How do you grip a surface that is part bare backbone, part grease and part charge? That was the problem posed by this site on a ubiquitin-like domain-containing protein from Erythranthe guttata. Its strands offered hydrogen-bonding groups among aliphatic and aromatic side chains, while a neighboring helix carried both acidic and basic residues.

The target sequence: MAAAGAQRVKEEKSEIIILNIQYNETGGQKYSFSTFTDVPLKEIFRKFCNNQDLIYGSIRFMIDGDRIRETQTPRDLKLEDGDLIDAFNDQIGGGCW

The starting binder, a 125-residue nanobody: EVQLVESGGGLVQPGGSLRLSCAASGVTFSFNIMGWFRQAPGKGREFVATHLILIDGSRTNYADSVKGRFTISRDNAGNSVYLQMNSLRAEDTAVYYCLFNRDIIRTNEDSYGYWGQGTQVTVSS

Modelled complex:
Amino acid sequence: MAAAGAQRVKEEKSEIIILNIQYNETGGQKYSFSTFTDVPLKEIFRKFCNNQDLIYGSIRFMIDGDRIRETQTPRDLKLEDGDLIDAFNDQIGGGCW
Amino acid sequence: EVQLVESGGGLVQPGGSLRLSCAASGVTFSFNIMGWFRQAPGKGREFVATHLILIDGSRTNYADSVKGRFTISRDNAGNSVYLQMNSLRAEDTAVYYCLFNRDIIRTNEDSYGYWGQGTQVTVSS
Repeated sequence: MAAAGAQRVKEEKSEIIILNIQYNETGGQKYSFSTFTDVPLKEIFRKFCNNQDLIYGSIRFMIDGDRIRETQTPRDLKLEDGDLIDAFNDQIGGGCW
Repeated sequence: EVQLVESGGGLVQPGGSLRLSCAASGVTFSFNIMGWFRQAPGKGREFVATHLILIDGSRTNYADSVKGRFTISRDNAGNSVYLQMNSLRAEDTAVYYCLFNRDIIRTNEDSYGYWGQGTQVTVSS
């Protein structure tokens, strides 16, 4: 598959990707974001928090049970179009700033 | 209703230039991505150029085949995107489509993006 993938000319270039964020405080409402595979995920995380009137540092973002670091990109995590990122309130007892 | 209209296509000789425009009407929301794609006869749509608005700026991306010849720009006030195409080649012959993607949507309420109807660019001697 990797050789066939190289033939599809999916190189290291920026590509549009649609990612979903699901926030448990809104009853599981999903929000969709258009971004690029080489743009750090903090871009859509900050947009999400701004849209929801949340403090960016107060939310943890998770995929497959693992916390996403804000500097990681969709390419770093091998995300695919339509993938779901879970957003949770970070509990105040653990949220030393 | 959102409508995207491309313009500026036409017939041009190799080495010539064209400027494409695409404008969105009927919208009260913003777009974070504006871009151009093209489709040659018998092929799928291929990426040409995009402009992405970031919280702290913007970035542009180009297909390797057009880098240095094409320039994407946008009108921040008017929901319009442009593609300046210089040094045109026969291989650039295609229908060019604009794509506008919304910044953020609630899933299942709105479309992610909108396509224009296409404008023909023909590069021929």

Residues are numbered sequentially along each chain, without an antibody numbering scheme. At the start, the binder's CDR1 sat against target Ile16 and Ser34 through Phe36, CDR2 reached from target Phe36 to the helix, and CDR3 ran along target Gln29 through Ser34. All structures and binding effects here are computed predictions, not experimental findings. Each mutant was built from the best design up to that point, the working design, and compared with it.

The predicted effect of Arg59Gly/Arg106Gly on binding was unfavorable. In CDR2, Arg59 had formed a salt bridge with target Asp38 and rested on Val39. In CDR3, Arg106 had hydrogen-bonded to target Gln29 and lain against Tyr31. Glycine could replace neither side chain, but the mutant had no reliable placement on the target, and the two losses could not be separated.

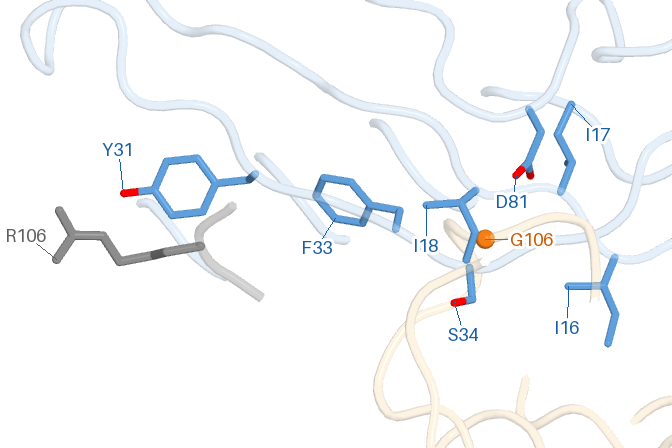
Arg106Gly laid onto the earlier design's pose near target Ile18, Tyr31 and Phe33, with the old side chain gray, the new residue orange and target residues blue. Here and below, any dashes link polar atoms that lie close in one sampled model; a bond that most other predictions lack is treated as absent in the text.

With Ile104Val/Arg106Ser, the binder was predicted to rank far below the working design. Ile104 in CDR3 had nestled among target Tyr31, Phe33 and Asn51. Shortening both it and Arg106 may have stripped too much cover from target Tyr31, although no dependable complex emerged to confirm that.

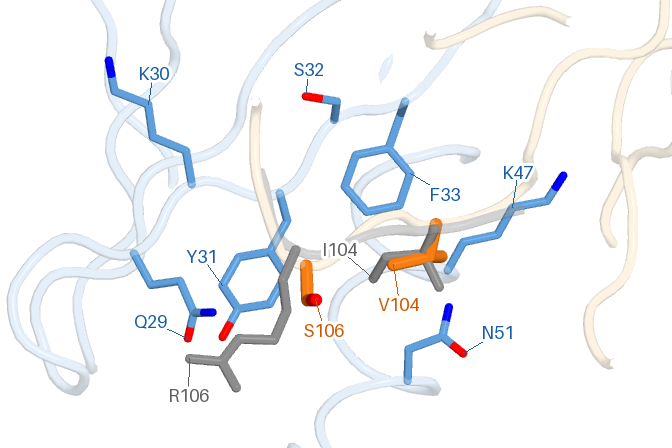
Ile104Val and Arg106Ser with target Gln29, Tyr31, Phe33 and Asn51.

For Arg59Asp/Tyr112Trp, the computed verdict was a badly impaired binder. One swap put an acid where arginine had paired with target Asp38. The other enlarged a CDR3 ring that had rested on target Ile18 and Ser32. Repulsion and crowding were both plausible, but the binding geometry remained uncertain.

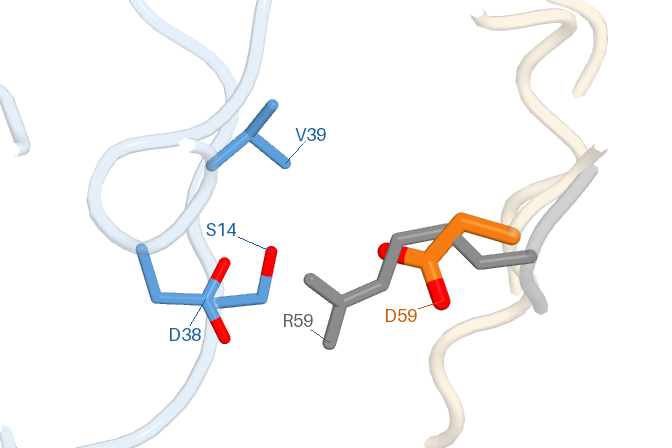
Arg59Asp laid onto the earlier design's pose, with target Ser14, Asp38 and Val39.

The binding prediction for Ile53Glu/Ile55Met was a gain. In CDR2, Met55 kept isoleucine's backbone hydrogen bond to target Glu43 and its packing against Glu43, Arg46 and Lys47. Position 53 lost a backbone hydrogen bond to target Lys47 and now only grazed the helix. These contacts did not explain the gain, though flexible methionine or an acid near basic residues might have helped. Both swaps entered the working design.

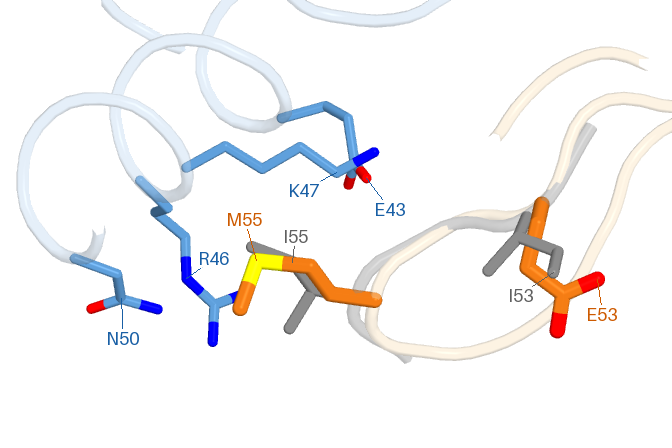
Ile53Glu and Ile55Met beside target Glu43, Arg46, Lys47 and Asn50.

Asp56Glu/Arg102Pro had a strongly unfavorable modelled effect on binding. The binder's Asp56 had made no steady contact, and Arg102 had only brushed target Ser34, so lost contacts hardly explained why the mutant could not be placed with confidence. Proline restricts the backbone and may have distorted CDR3, but it was not tested alone.

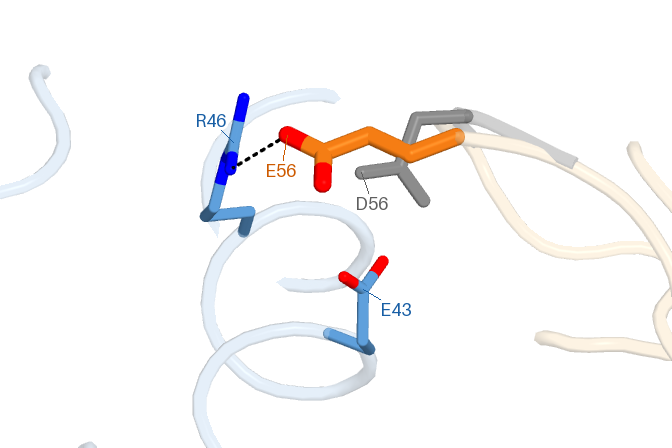
Asp56Glu with target Glu43 and Arg46.

With Thr50Ala, predicted binding rose above that of the working design. Threonine at this CDR2 position had touched target Phe36, whereas alanine touched both Phe36 and Ile16. The smaller, nonpolar side chain probably let the binder settle differently on this hydrophobic patch. As the pose shifted, framework Phe37 and Phe47 met target Ile16 and Glu15, respectively, and binder Asn32 gained a hydrogen bond to target Ser34. Some contacts went, including Met55's backbone bond to target Glu43. Ala50 was carried forward.

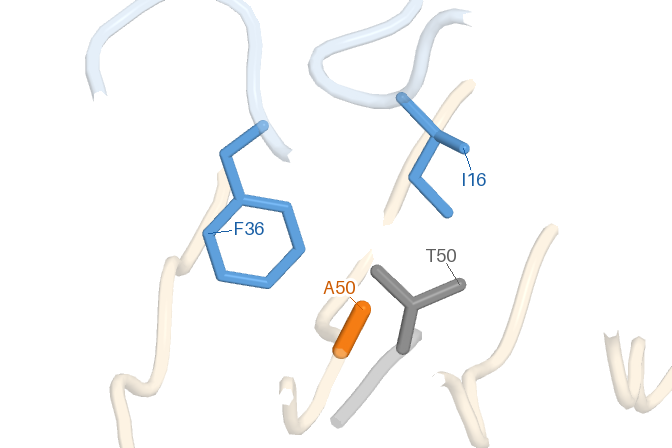
Thr50Ala with target Ile16 and Phe36.

The modelled verdict on Ala50Thr/Tyr112Phe was a much poorer binder. By now, Tyr112 lay against target Ile18, Ser32, Phe33 and Ser34 and hydrogen-bonded to Ser34. Phenylalanine kept the packing without those bonds. Meanwhile the pose moved, and binder positions 37, 47 and 50 all lost target Ile16. That suggested the returning threonine had undone the previous gain, though this pair alone could not establish it.

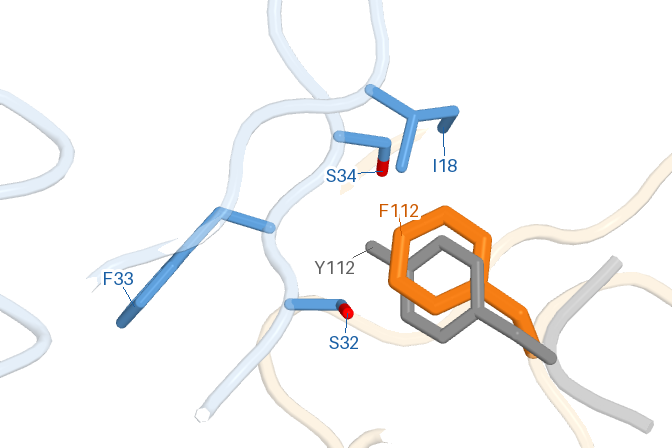
Tyr112Phe with target Ile18, Ser32, Phe33 and Ser34.

For Tyr112Arg, the predicted binding call was essentially no change. Arginine kept only the contact with target Ile18, while elsewhere binder Ile104 regained target Tyr31 and Asn51, perhaps in compensation. Tyrosine's ring and hydrogen bonds thus appeared replaceable, but the working design stayed as it was.

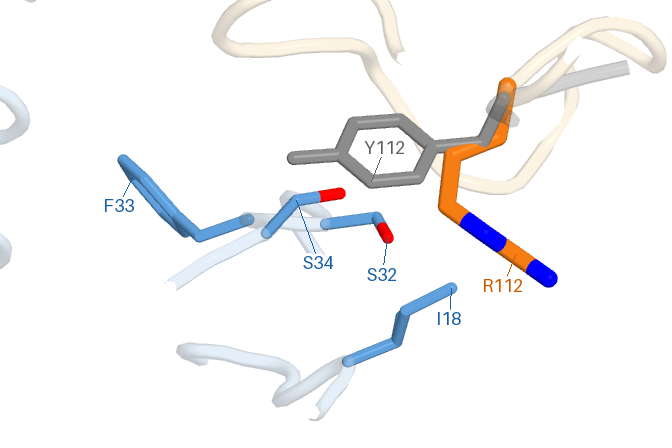
Tyr112Arg beside target Ile18 and Ser32 through Ser34.

The computed effect of Tyr112Glu on binding was sharply unfavorable. Glutamate held no steady contact, the pose shifted, and binder Leu52 came away from target Val39. Arginine's longer chain had still reached target Ile18, whereas a shorter side chain ending in a water-loving carboxylate probably had little to offer that surface.

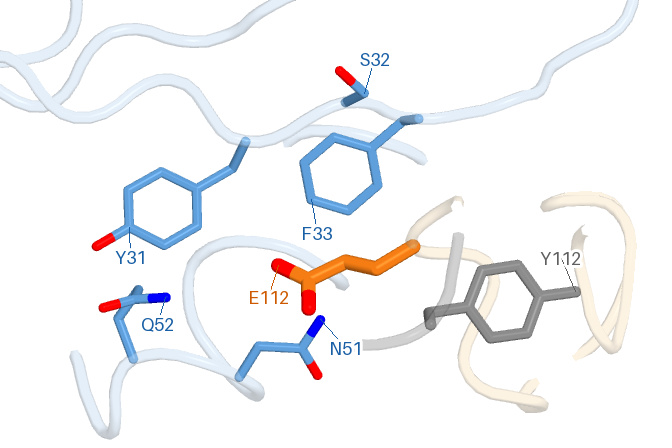
Tyr112Glu, with the old binder laid onto the new pose and target Tyr31, Ser32, Phe33 and Asn51 drawn.

With Asp56Ser/Tyr112Ile, the binder was expected to rank alongside the working design. In CDR2, Asp56 now had a salt bridge to target Arg46 but also sat near the like charge of Glu43. Serine traded both for a hydrogen bond to that glutamate. Ile112 retained target Ile18, Ser32 and Phe33 while losing Ser34. The exchanges may have balanced out, and neither swap was kept.

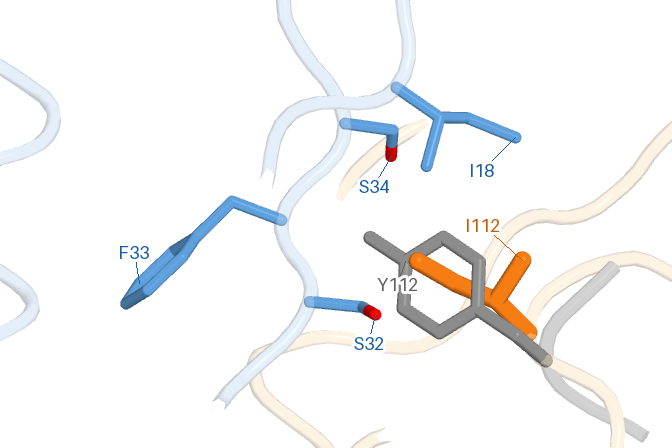
Tyr112Ile with target Ile18, Ser32, Phe33 and Ser34.

The predicted verdict for Arg106Asp was a severely weakened binder. Arginine had stretched across target Gln29 and Tyr31, and with aspartate no trustworthy pose was found. This single swap showed that the position mattered, although it changed length and charge together. A long cationic side chain can lie along an aromatic ring in a way that a short acid cannot.

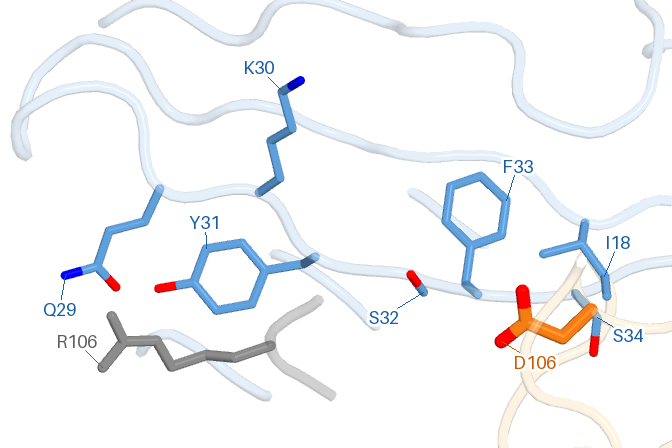
Arg106Asp laid onto the earlier design's pose, with target Ile18 and Gln29 through Ser34.

The computed binding call for Ile105Ser/Tyr112Leu was about even. Binder residue 105 hydrogen-bonded to target Ser32 backbone to backbone, which serine could also do. Leu112 kept a reduced footprint on target Ile18 and Ser32. That apparently sufficed, but neither swap was adopted.

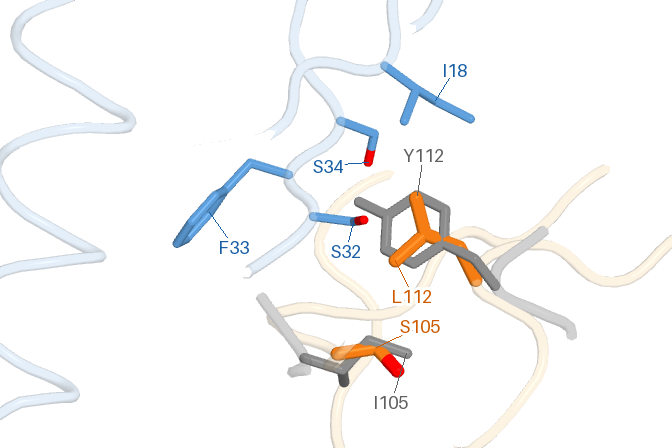
Ile105Ser and Tyr112Leu with target Ile18 and Ser32 through Ser34.

Ile33Ala had a very unfavorable predicted effect on binding. This CDR1 isoleucine had spanned target Ile16, Ser34, Thr35 and Phe36, while alanine scarcely reached Ile16 and Ser34. The pose shifted, binder Asn32 lost its hydrogen bonds to target Ser34, and framework Phe47 left target Ile16. Isoleucine's bulk seemed to support its neighbors' contacts as well as its own.

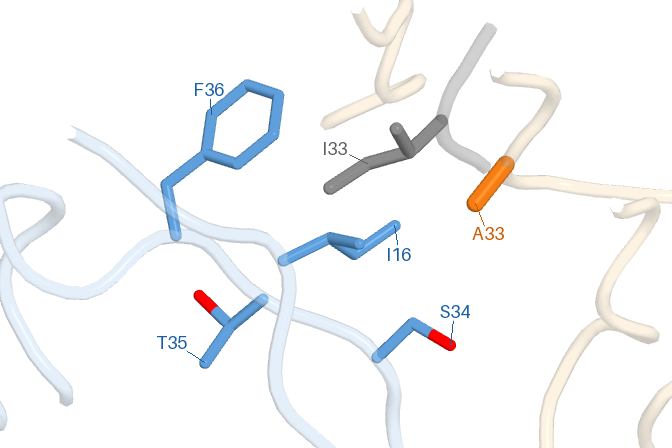
Ile33Ala with target Ile16, Ser34, Thr35 and Phe36.

With Arg106His/Tyr112Lys, modelled binding fell below that of the working design. His106 still lay against target Tyr31 and made a hydrogen bond to Gln29, but Lys112 found no lasting partner and the pose moved. Lost packing at binder position 112 was a plausible cause, though histidine could have contributed.

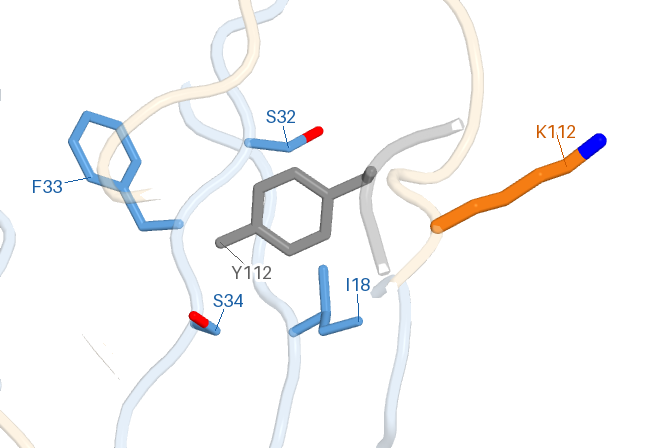
Tyr112Lys with target Ile18 and Ser32 through Ser34.

For Asp56Arg/Ile104Arg, the computed verdict was a greatly impaired binder. Asp56 had paired with target Arg46, and Ile104 had been tucked against target Phe33, Lys47 and Phe48. The swaps brought positive charge toward the helix's basic residues and into a largely nonpolar niche. Either could have hurt, and no convincing pose was available to distinguish them.

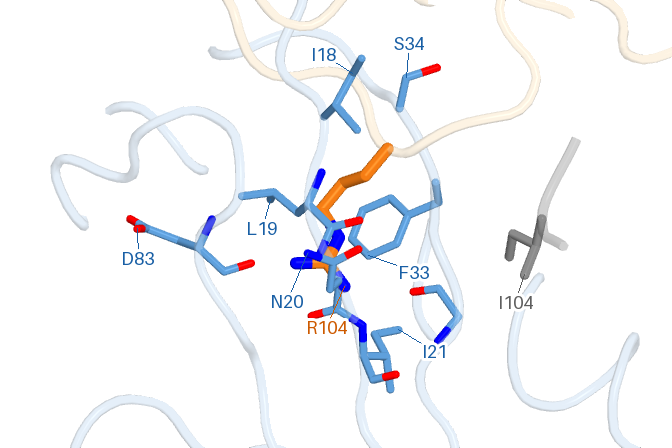
Ile104Arg laid onto the earlier design's pose, with target Ile18, Asn20, Tyr31 and Phe33.

The predicted binding call for Arg59Pro/Tyr112Phe was a gain. Arg59, no longer paired with target Asp38, had leaned on target Phe36 and Val39, which proline only skimmed. Phe112 preserved tyrosine's packing while giving up its bonds to target Ser34. Elsewhere, binder Ile104 picked up target Tyr31, and binder Thr107 hydrogen-bonded to target Asn20. Proline may have steadied CDR2, but neither swap was isolated. Both joined the working design, making the returning Thr50 the likelier culprit in the earlier phenylalanine mutant.

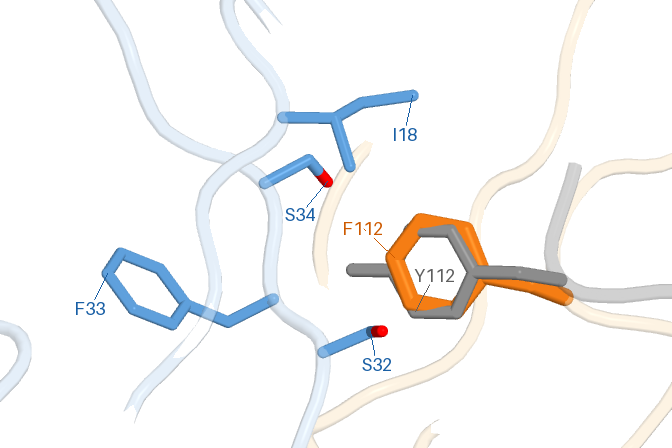
Tyr112Phe beside target Ile18, Ser32, Phe33 and Ser34.

The modelled effect of Asp103Gly/Arg106Gly on binding was heavily unfavorable. Asp103's salt bridge to target Lys47 vanished, and position 106 exchanged its packing on target Gln29 and Tyr31 for a backbone bond to Gln29. Binder Thr107 also lost hydrogen bonds to target Asn20 and Lys30, suggesting that two glycines had loosened CDR3 beyond the swapped sites.

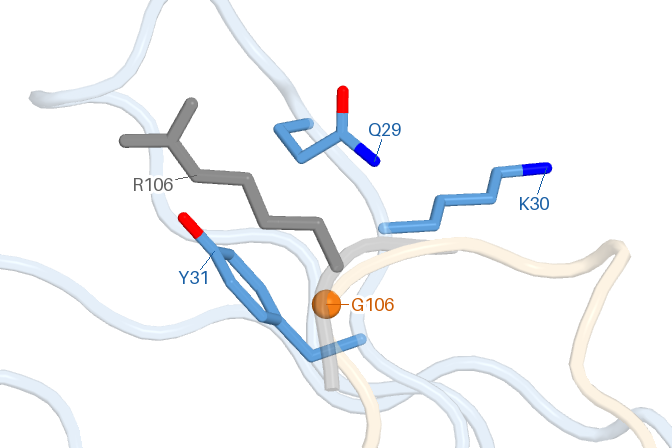
Arg106Gly with target Gln29, Lys30 and Tyr31.

With Thr107Tyr, the binder was predicted to rank level with the working design. Threonine had made a web of hydrogen bonds to target Asn20 and Lys30 through Ser32. Tyrosine kept just the backbone pairing with target Lys30 and lay against Asn20 and Lys30, so packing may have offset the missing bonds. Threonine stayed.

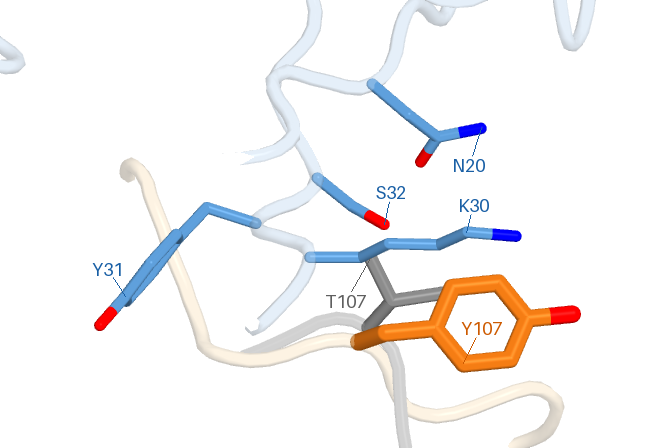
Thr107Tyr with target Asn20, Lys30, Tyr31 and Ser32.

The computed verdict on Ile105Val was an equivalent binder. Like serine before it, valine preserved the backbone hydrogen bond to target Ser32, consistent with a side chain that contributed little. Binder Ala50 lost touch with target Ile16 at no evident cost, and the swap was not kept.

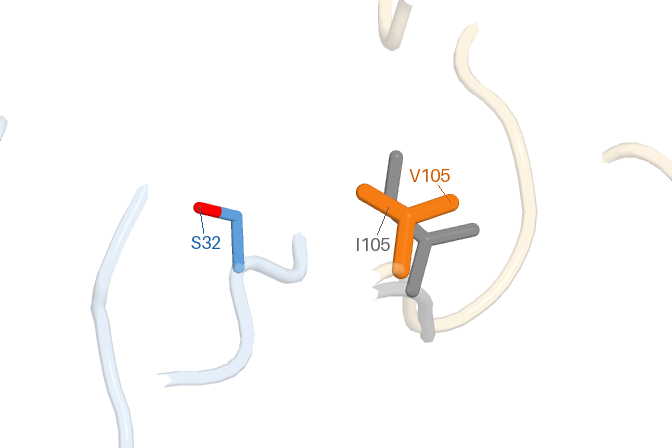
Ile105Val with target Ser32.

The best design overall carried Thr50Ala/Ile53Glu/Ile55Met/Arg59Pro/Tyr112Phe. Its interface was modelled with confidence, and it was predicted to bind far better than the starting nanobody.

Its sequence: EVQLVESGGGLVQPGGSLRLSCAASGVTFSFNIMGWFRQAPGKGREFVAAHLELMDGSPTNYADSVKGRFTISRDNAGNSVYLQMNSLRAEDTAVYYCLFNRDIIRTNEDSFGYWGQGTQVTVSS

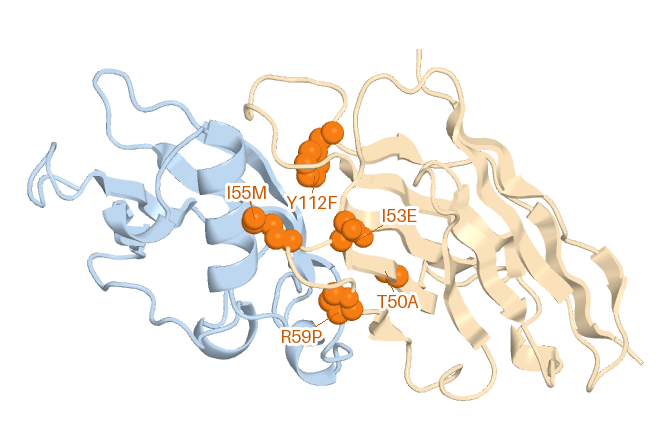
The whole final complex, with the target pale blue, the binder pale orange and side chains that differ from the start as orange spheres.

Taken together, the predictions favored a close hydrophobic fit around target Ile16 and Phe36, with bulky isoleucine at binder position 33, small alanine at 50 and framework phenylalanines alongside. At the helix, they favored binder Glu53 and Met55 as a pair, with Asp56 and Asp103 forming salt bridges to target Arg46 and Lys47, although the first bridge appeared replaceable. Pro59 was favored in combination with Phe112.

Along the target's strand, the predictions favored a CDR3 with nonpolar Ile104, long, cationic Arg106 and backbone pairing at 105 and 107, where side chains could vary. Every mutant that replaced Arg106 fared worse. Binder position 112 was best served by a side chain that reached target Ile18, and needed no hydroxyl. The clearest things to avoid were alanine at binder position 33 and an acid at 106 or 112. Paired swaps also cautioned, less directly, against putting glycine or proline into CDR3 and against pointing new arginines at the helix.